A binder for this site on the Lj965 prophage protein faced a mixed chemical problem. The target offered aromatic and aliphatic side chains on a helix, next to strands where small, polar and hydrophobic residues lay close to charges of both signs.

Target sequence: MRLKDSDLITVYLREPMNTQDDEGYSICGWGDPQPIRMNVQSAGGTVNAQLYGKDIKYIKTCKYQGDLLAEGHGEGFGVCLKVSSSSDPDYKITAIQEFSTHKNVTLERIKRDEQND

The starting design was a helical minibinder of 90 residues: SLRRVKKLVKKLKKLIEEWKKTGDPKIIGKMLYVLLKIMEQYRGDKEMRRRLAKKFFKAFEAMQKGASPEELVRRVEEILELVEEELAKQ

Folding the sequences together gives this model.
């Protein structure tokens, strides 16, 4: 499979990190943004997204042909998709499946409905 | 965690029963979202992560190709069986 450049967008990959502040306290954060190019689509396609309800629109299926993601390396990483690269990511990688020509990547919108404070 | 997976499995089973009673395809979208939460719990388990991801991507691929709601639910049930087999080992 070949991905046309016109079908790709730049998104920013953010590795989850535990770091320490100047006082030695652990903080959970995100690493520096790394630009990657992906084809990003809604999981059910355009027609099926309305049929199967709004929850599937928070799921993106992506095709990726680079080397920064692989099965076992990238799950749980943040992705800045609709937000700036310096913001906390709005999506996270839930699944990666490798093929000889590309990788399928599932993005899940980071929701706070179950964990809102 | 094992407790969170069991809770998510109960939720998924409840959604499957609700779909069987109503036939409402919007419930299938909720099932798929719950499956994502289950896969997240197995992120550190190389074997389960790979097995779940493969079946999950097949379900979305089928949806994009116009599979019937019944086929999508069957694929959800296959993933549920895989998770239940893993839970039984615990």
């Amino acid at each position: 499979m070949r991905l046309k450049d016109s079908d790709l967008i730049t998104v920013y990959l953010r590795e989850p990190m535990n770091t320490q502040d100047d006082e030695g306290y652990s903080i959970c954060g995100w690493g520096d943004p790394q630009p990657i190019r992906m084809n990003v689509q809604s999981a059910g396609g355009t027609v099926n997204a309305q049929l199967y309800g709004k929850d599937i629109k928070y799921i993106k299926t992506c095709k990726y042909q680079g080397d920064l993601l692989a099965e076992g390396h990238g799950e749980g990483f943040g992705v800045c998709l609709k937000v700036s690269s310096s913001s906390d990511p709005d999506y996270k990688i839930t699944a990666i499946q490798e093929f000889s020509t590309h990788k399928n990547v599932t993005l899940e919108r980071i929701k706070r409905d179950e964990q809102n404070d | 965690s094992l407790r969170r997976v069991k809770k998510l499995v109960k939720k998924l089973k409840k959604l499957i029963e609700e779909w069987k009673k109503t036939g409402d395809p919007k419930i299938i979208g909720k099932m798929l979202y719950v499956l994502l939460k289950i896969m997240e719990q197995y992120r550190g388990d190389k074997e389960m992560r790979r097995r779940l991801a493969k079946k999950f991507f097949k379900a979305f691929e089928a949806m994009q190709k116009g599979a019937s709601p019944e086929e999508l639910v069957r694929r959800v049930e296959e993933i549920l069986e895989l998770v239940e087999e893993e839970l039984a080992k615990q």

All structures, and all effects on binding, were computed rather than measured. Each step was made from the best design so far and compared with it.

## Step 1: A53S and F57W

In the binder's third helix, Ala53 grazed target Ala95 and Ile96, while Phe57 lay against target strand residues Ala95, Gln97, Asn104, Val105 and Thr106. With serine and tryptophan in their places, the design ranked lower. It could not be placed reliably on the target, and neither change could be singled out.

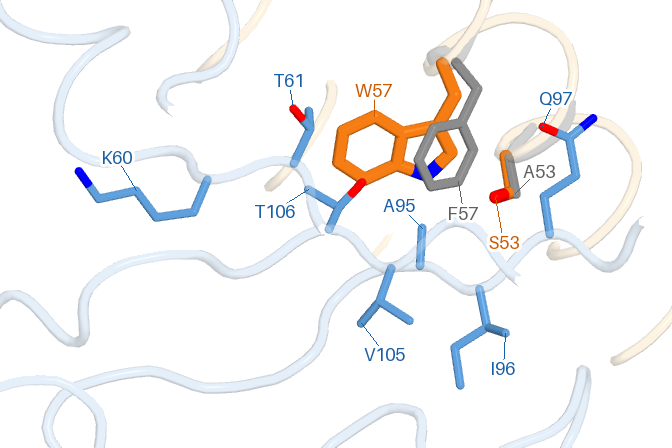
F57W and A53S laid onto the earlier pose, with old side chains gray, new ones orange and target residues, including Ala95, Gln97 and Thr106, blue. Throughout, dashed lines are the polar contacts of just the one model drawn; the text goes by what most predictions agree on, which may be fewer bonds.

## Step 2: K26E and R49Q

Binder Lys26, in the second helix, touched target Tyr52 and Gly53, and Arg49, in the third, formed a salt bridge with target Glu75. Changing them to glutamate and glutamine was predicted to impair binding. No dependable complex emerged. Neutral glutamine cannot form a salt bridge, which may have contributed.

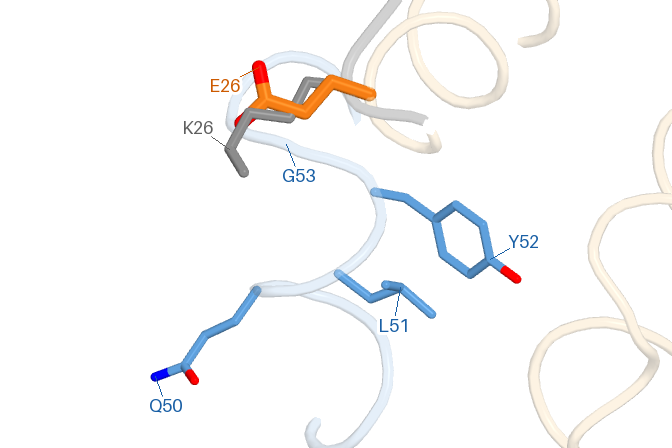
K26E beside target Leu51, Tyr52 and Gly53.

## Step 3: I28T

Ile28, in the binder's second helix, rested against target Tyr52. The threonine variant was predicted to bind far more weakly. Its placement was uncertain, but a smaller, polar side chain probably made a poor partner for the aromatic ring.

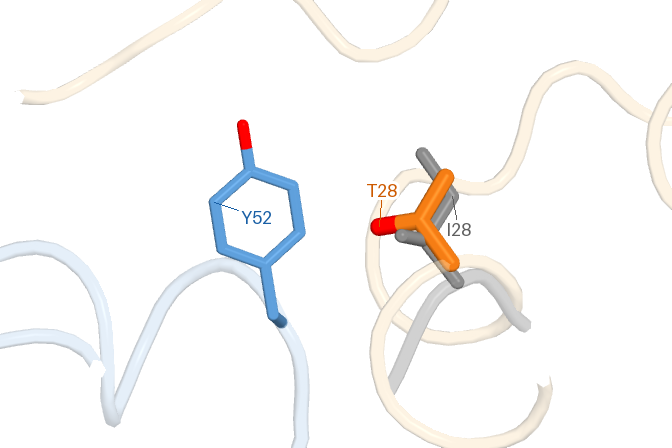
I28T laid onto the earlier pose beside target Tyr52.

## Step 4: K26W and E40D

Tryptophan replaced binder Lys26 beside target Tyr52 and Gly53. Aspartate replaced second-helix Glu40, which paired with target Lys92 but also lay near the negative charge of target Glu108. The design ranked far lower and had no well-defined binding mode. Added bulk or a shortened acidic side chain could each have been responsible.

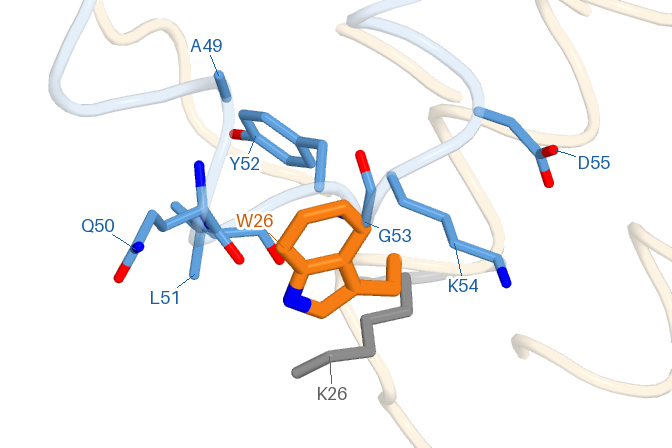
K26W laid onto the earlier pose near target Tyr52, Gly53 and Lys54.

## Step 5: F56G and F60Y

On the binder's third helix, Phe56 brushed target Thr106, and Phe60 met target Ala43 and Ile59. Substituting glycine and tyrosine was predicted to impair binding greatly. The new contacts could not be established. Glycine tends to destabilize helices, and a tyrosine hydroxyl is costly to bury without a partner, so either might have hurt.

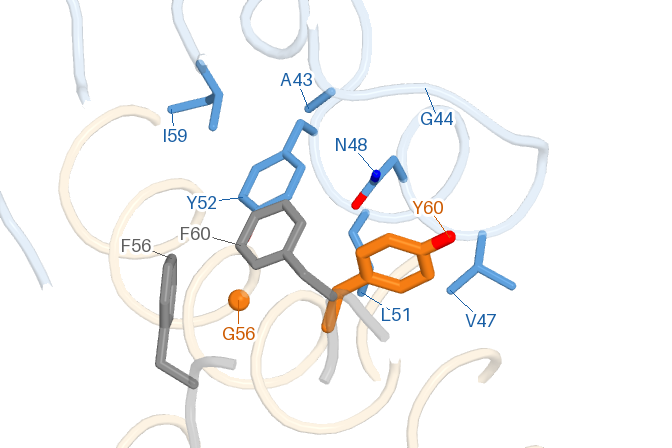
F60Y and F56G with target residues including Ala43, Asn48 and Ile59.

## Step 6: K46R and M63L

Both changes fell in the binder's third helix, where Lys46 had no lasting target contact and Met63 lay against target Tyr52 and Ile56. The variant ranked about the same and was not kept. Arg46 stayed free of the target, and Leu63 retained both partners, suggesting that another aliphatic side chain could serve there. Elsewhere, binder Lys37 gained a salt bridge to target Glu114, and binder Met39 left target Thr94.

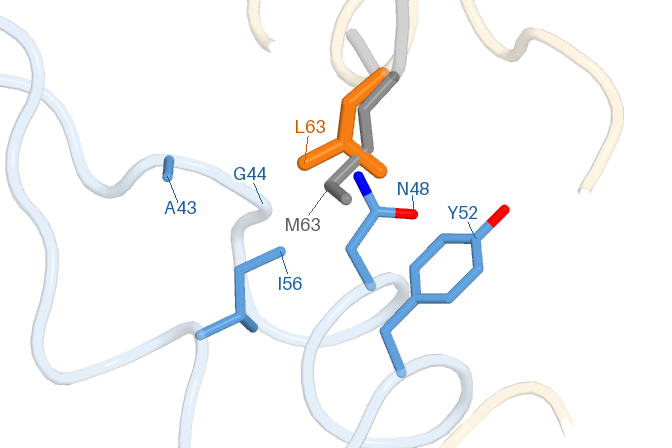
M63L beside target Tyr52 and Ile56.

## Step 7: L36K and M63Y

Lysine replaced Leu36, which reached from the binder's second helix to target Ile59, Thr94 and Glu108. Tyrosine replaced binder Met63 beside target Tyr52 and Ile56. This design was predicted to bind much more weakly, and its position was unresolved. A charge against target Ile59 or a rigid ring at binder position 63 may have fitted badly.

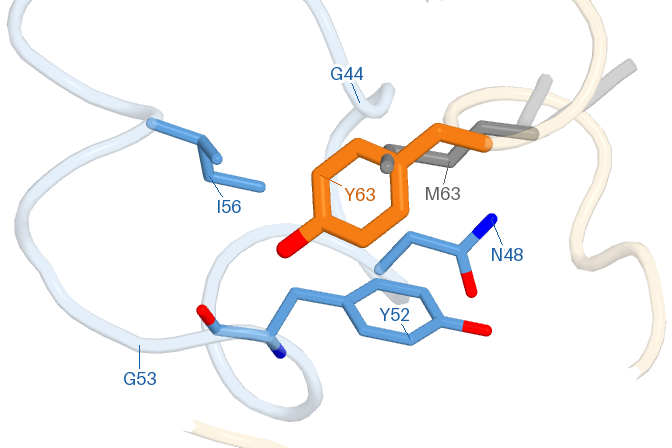
M63Y laid onto the earlier pose near target Asn48, Tyr52 and Ile56.

## Step 8: K54M and F57W

Binder Lys54, a third-helix residue just within reach of target Gln97, became methionine, and Phe57, on the target's strands, became tryptophan. The pair ranked far lower. Without a trustworthy complex, contacts offered no explanation.

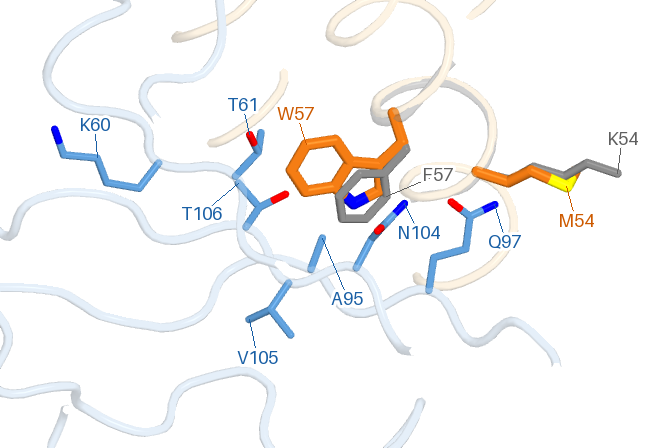
F57W and K54M laid onto the earlier pose near target Ala95, Gln97 and Asn104.

## Step 9: F57W

Binder Phe57, seated among target Ala95, Gln97 and Asn104 through Thr106, was now changed alone. Tryptophan was predicted to impair binding severely. No reliable arrangement was found, plausibly because the larger ring did not fit. This change alone could account for the losses in steps 1 and 8, though the milder loss in step 1 remained unexplained.

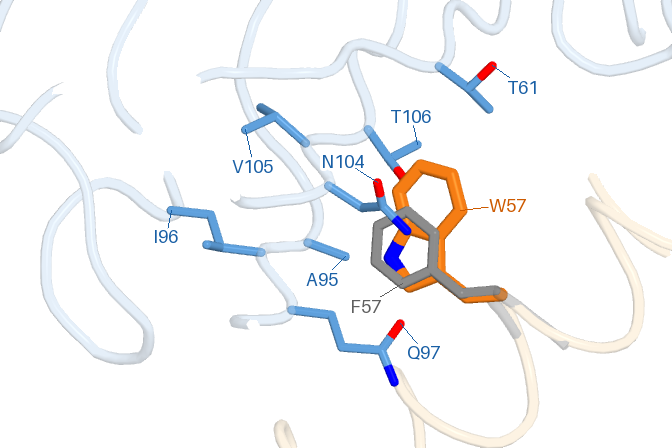
F57W laid onto the earlier pose among target Ala95, Gln97, Val105 and Thr106.

## Step 10: K46R and F60I

Arginine replaced binder Lys46, which had no regular target partner, and isoleucine replaced Phe60 beside target Ala43 and Ile59. The design ranked higher than the start, and both changes were carried forward. Ile60 touched only target Ala43, Arg46 made no persistent contact, and binder Met39 lost target Thr94. The smaller residue at position 60 may have eased the fit, although its effect was not isolated.

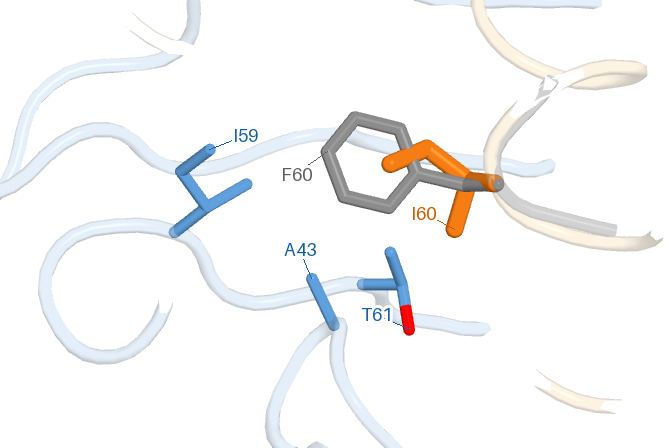
F60I with target Ala43, Ile59 and Thr61.

## Step 11: Y33L

In the best design so far, second-helix Tyr33 lay against target Tyr58, Glu108 and Lys111 and hydrogen-bonded to that glutamate. With leucine there, the binder was predicted to bind more tightly, and the change was kept. Leu33 met target Asp55, Tyr58 and Ile59, while binder Lys37 no longer sat near the like charge of target Lys92. Hydrophobic packing and reduced repulsion probably outweighed the lost hydrogen bond.

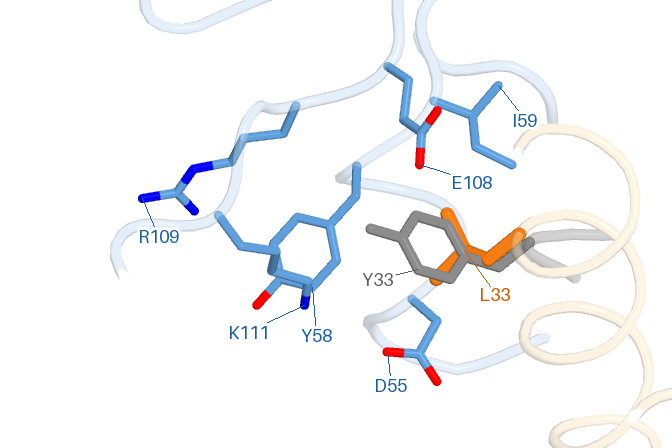
Y33L among target Asp55, Tyr58, Ile59 and Glu108.

## Step 12: K37R and F57Q

Binder Lys37, which formed a salt bridge from the second helix to target Glu108, became arginine, and Phe57, on the target's strands, became glutamine. The variant ranked lower. Arg37 kept the bridge but approached the positive target Lys111. Gln57 touched target Gln97 and hydrogen-bonded to target Thr106, giving up the ring's other contacts. Repulsion, lost packing or both may explain the decline.

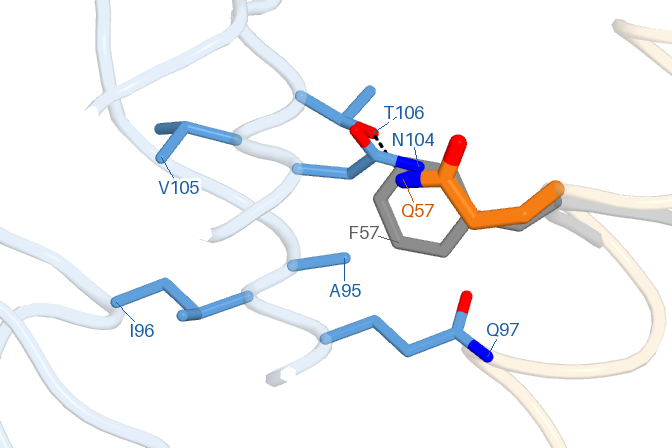
F57Q near target Ala95, Gln97 and Thr106.

## Step 13: I16V and F56H

Ile16, in the binder's first helix, had no sustained target contact, and Phe56 only skimmed target Thr106. Valine and histidine together were predicted to improve binding, and both were retained. Val16 remained outside the interface, whereas His56 settled against target Thr106 and hydrogen-bonded to it. A polar ring suits a threonine hydroxyl, making this a plausible source of the gain, but neither change was tested alone.

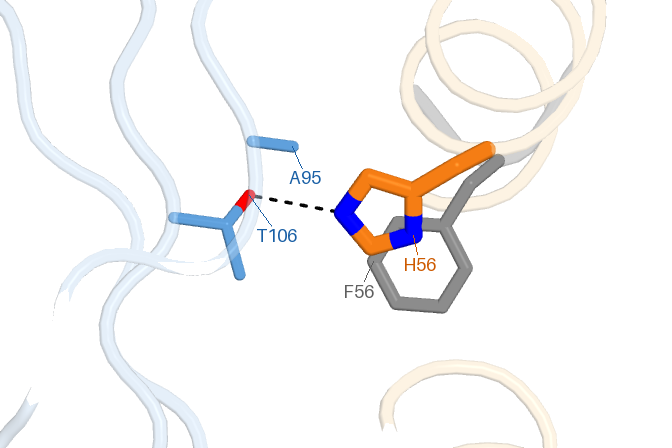
F56H beside target Ala95 and Thr106.

## Step 14: K54M

Binder Lys54 made only glancing contact with target Gln97. With methionine there, the design was predicted to bind more weakly. Met54 reached target Gln97 and Phe99, but binder Phe57 lost target Thr106. New packing at the edge may have disturbed a more valuable contact.

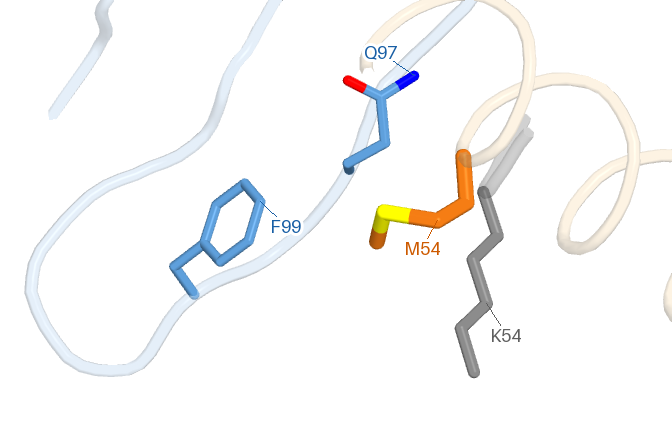
K54M beside target Gln97 and Phe99.

## Step 15: L36F

Binder Leu36 now sat against target Ile59, Thr106 and Glu108. Phenylalanine in its place ranked lower. The ring met target Ile59, Thr94 and Glu108, and the interface shifted. Among other differences, the backbone of binder Ala67 gained a hydrogen bond to target Tyr52, binder Lys26 lost target Tyr52 and Gly53, and binder Leu33 exchanged target Tyr58 for Glu108. The extra bulk probably pushed the second helix into a poorer position.

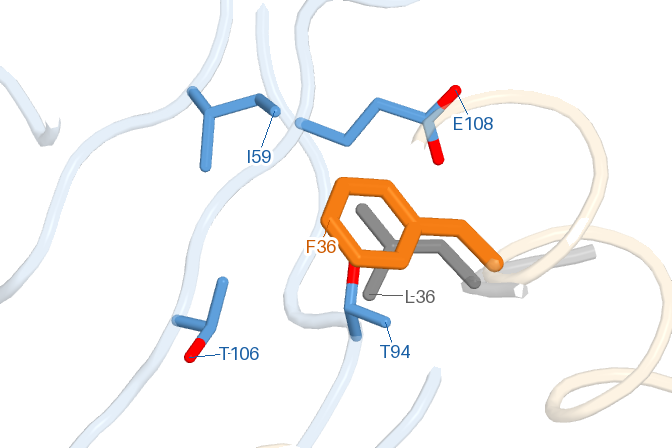
L36F among target Ile59, Thr94, Thr106 and Glu108.

## Step 16: R49F and F57W

Binder Arg49 paired with target Glu75, while Phe57 covered target Ala95 through Gln97 and Asn104 through Thr106. Introducing phenylalanine and tryptophan was predicted to impair binding greatly. Phe49 met target Ala95 in place of the salt bridge, Trp57 touched only target Thr61 and Asn104, and binder His56 lost target Thr106. New contacts elsewhere did not compensate. The displaced ring was consistent with step 9, though the missing bridge may also have mattered.

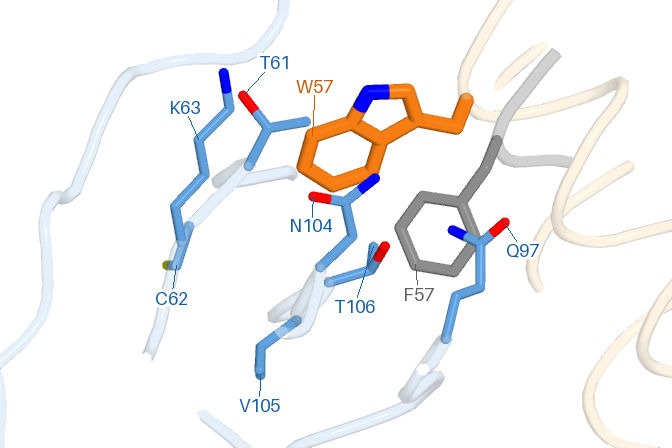
F57W with target residues including Thr61, Asn104 and Thr106.

## Step 17: R49F and F57A

Phenylalanine again replaced binder Arg49, the partner of target Glu75, while alanine replaced Phe57 on the target's strands. The design ranked far lower and could not be positioned with any certainty. Removing both the charge pair and the ring probably left too little to hold the third helix against the target.

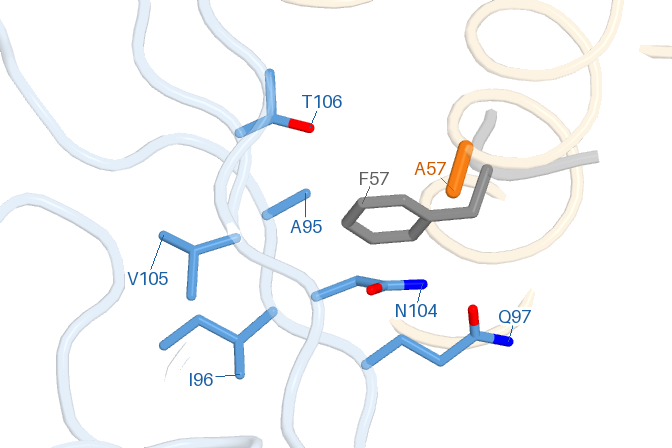
F57A laid onto the earlier pose near target Ala95, Gln97 and Val105.

## The resulting design and its lessons

The best design came from step 13 and carried I16V, Y33L, K46R, F56H and F60I. It was predicted to bind far more tightly than the start, with a confidently modelled interface.

Final sequence: SLRRVKKLVKKLKKLVEEWKKTGDPKIIGKMLLVLLKIMEQYRGDREMRRRLAKKHFKAIEAMQKGASPEELVRRVEEILELVEEELAKQ

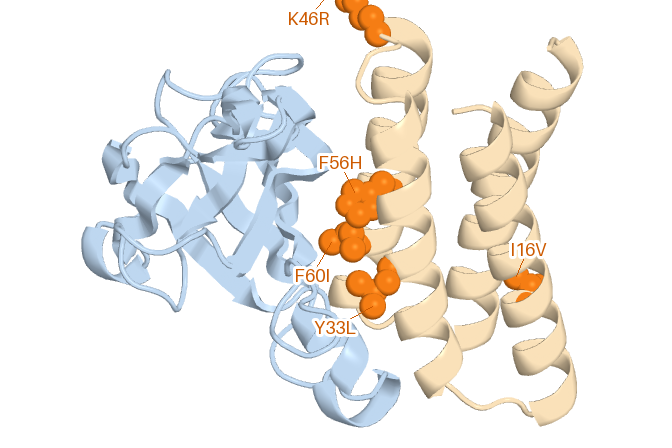
The final complex, with the target pale blue, the binder pale orange and side chains that differ from the start as orange spheres.

Against the target's strands, the predictions favored phenylalanine at binder position 57, since every variant with tryptophan, glutamine or alanine there ranked lower. Nearby, they favored a hydrogen-bonding histidine at 56 and a compact isoleucine at 60, although each arrived with a second change.

Around the target's helix, they favored aliphatic binder residues: Ile28 against target Tyr52, Leu33 and Leu36 around target Ile59, and methionine or apparently leucine at 63. The best design also kept salt bridges from binder Lys37, Glu40 and Arg49 to target Glu108, Lys92 and Glu75, respectively, though none was tested alone.

The predictions argued against threonine at binder position 28, larger side chains at 36 and 57, and methionine at 54. Overall, they favored side chains sized to the surface, with polar groups placed where the target offered a partner.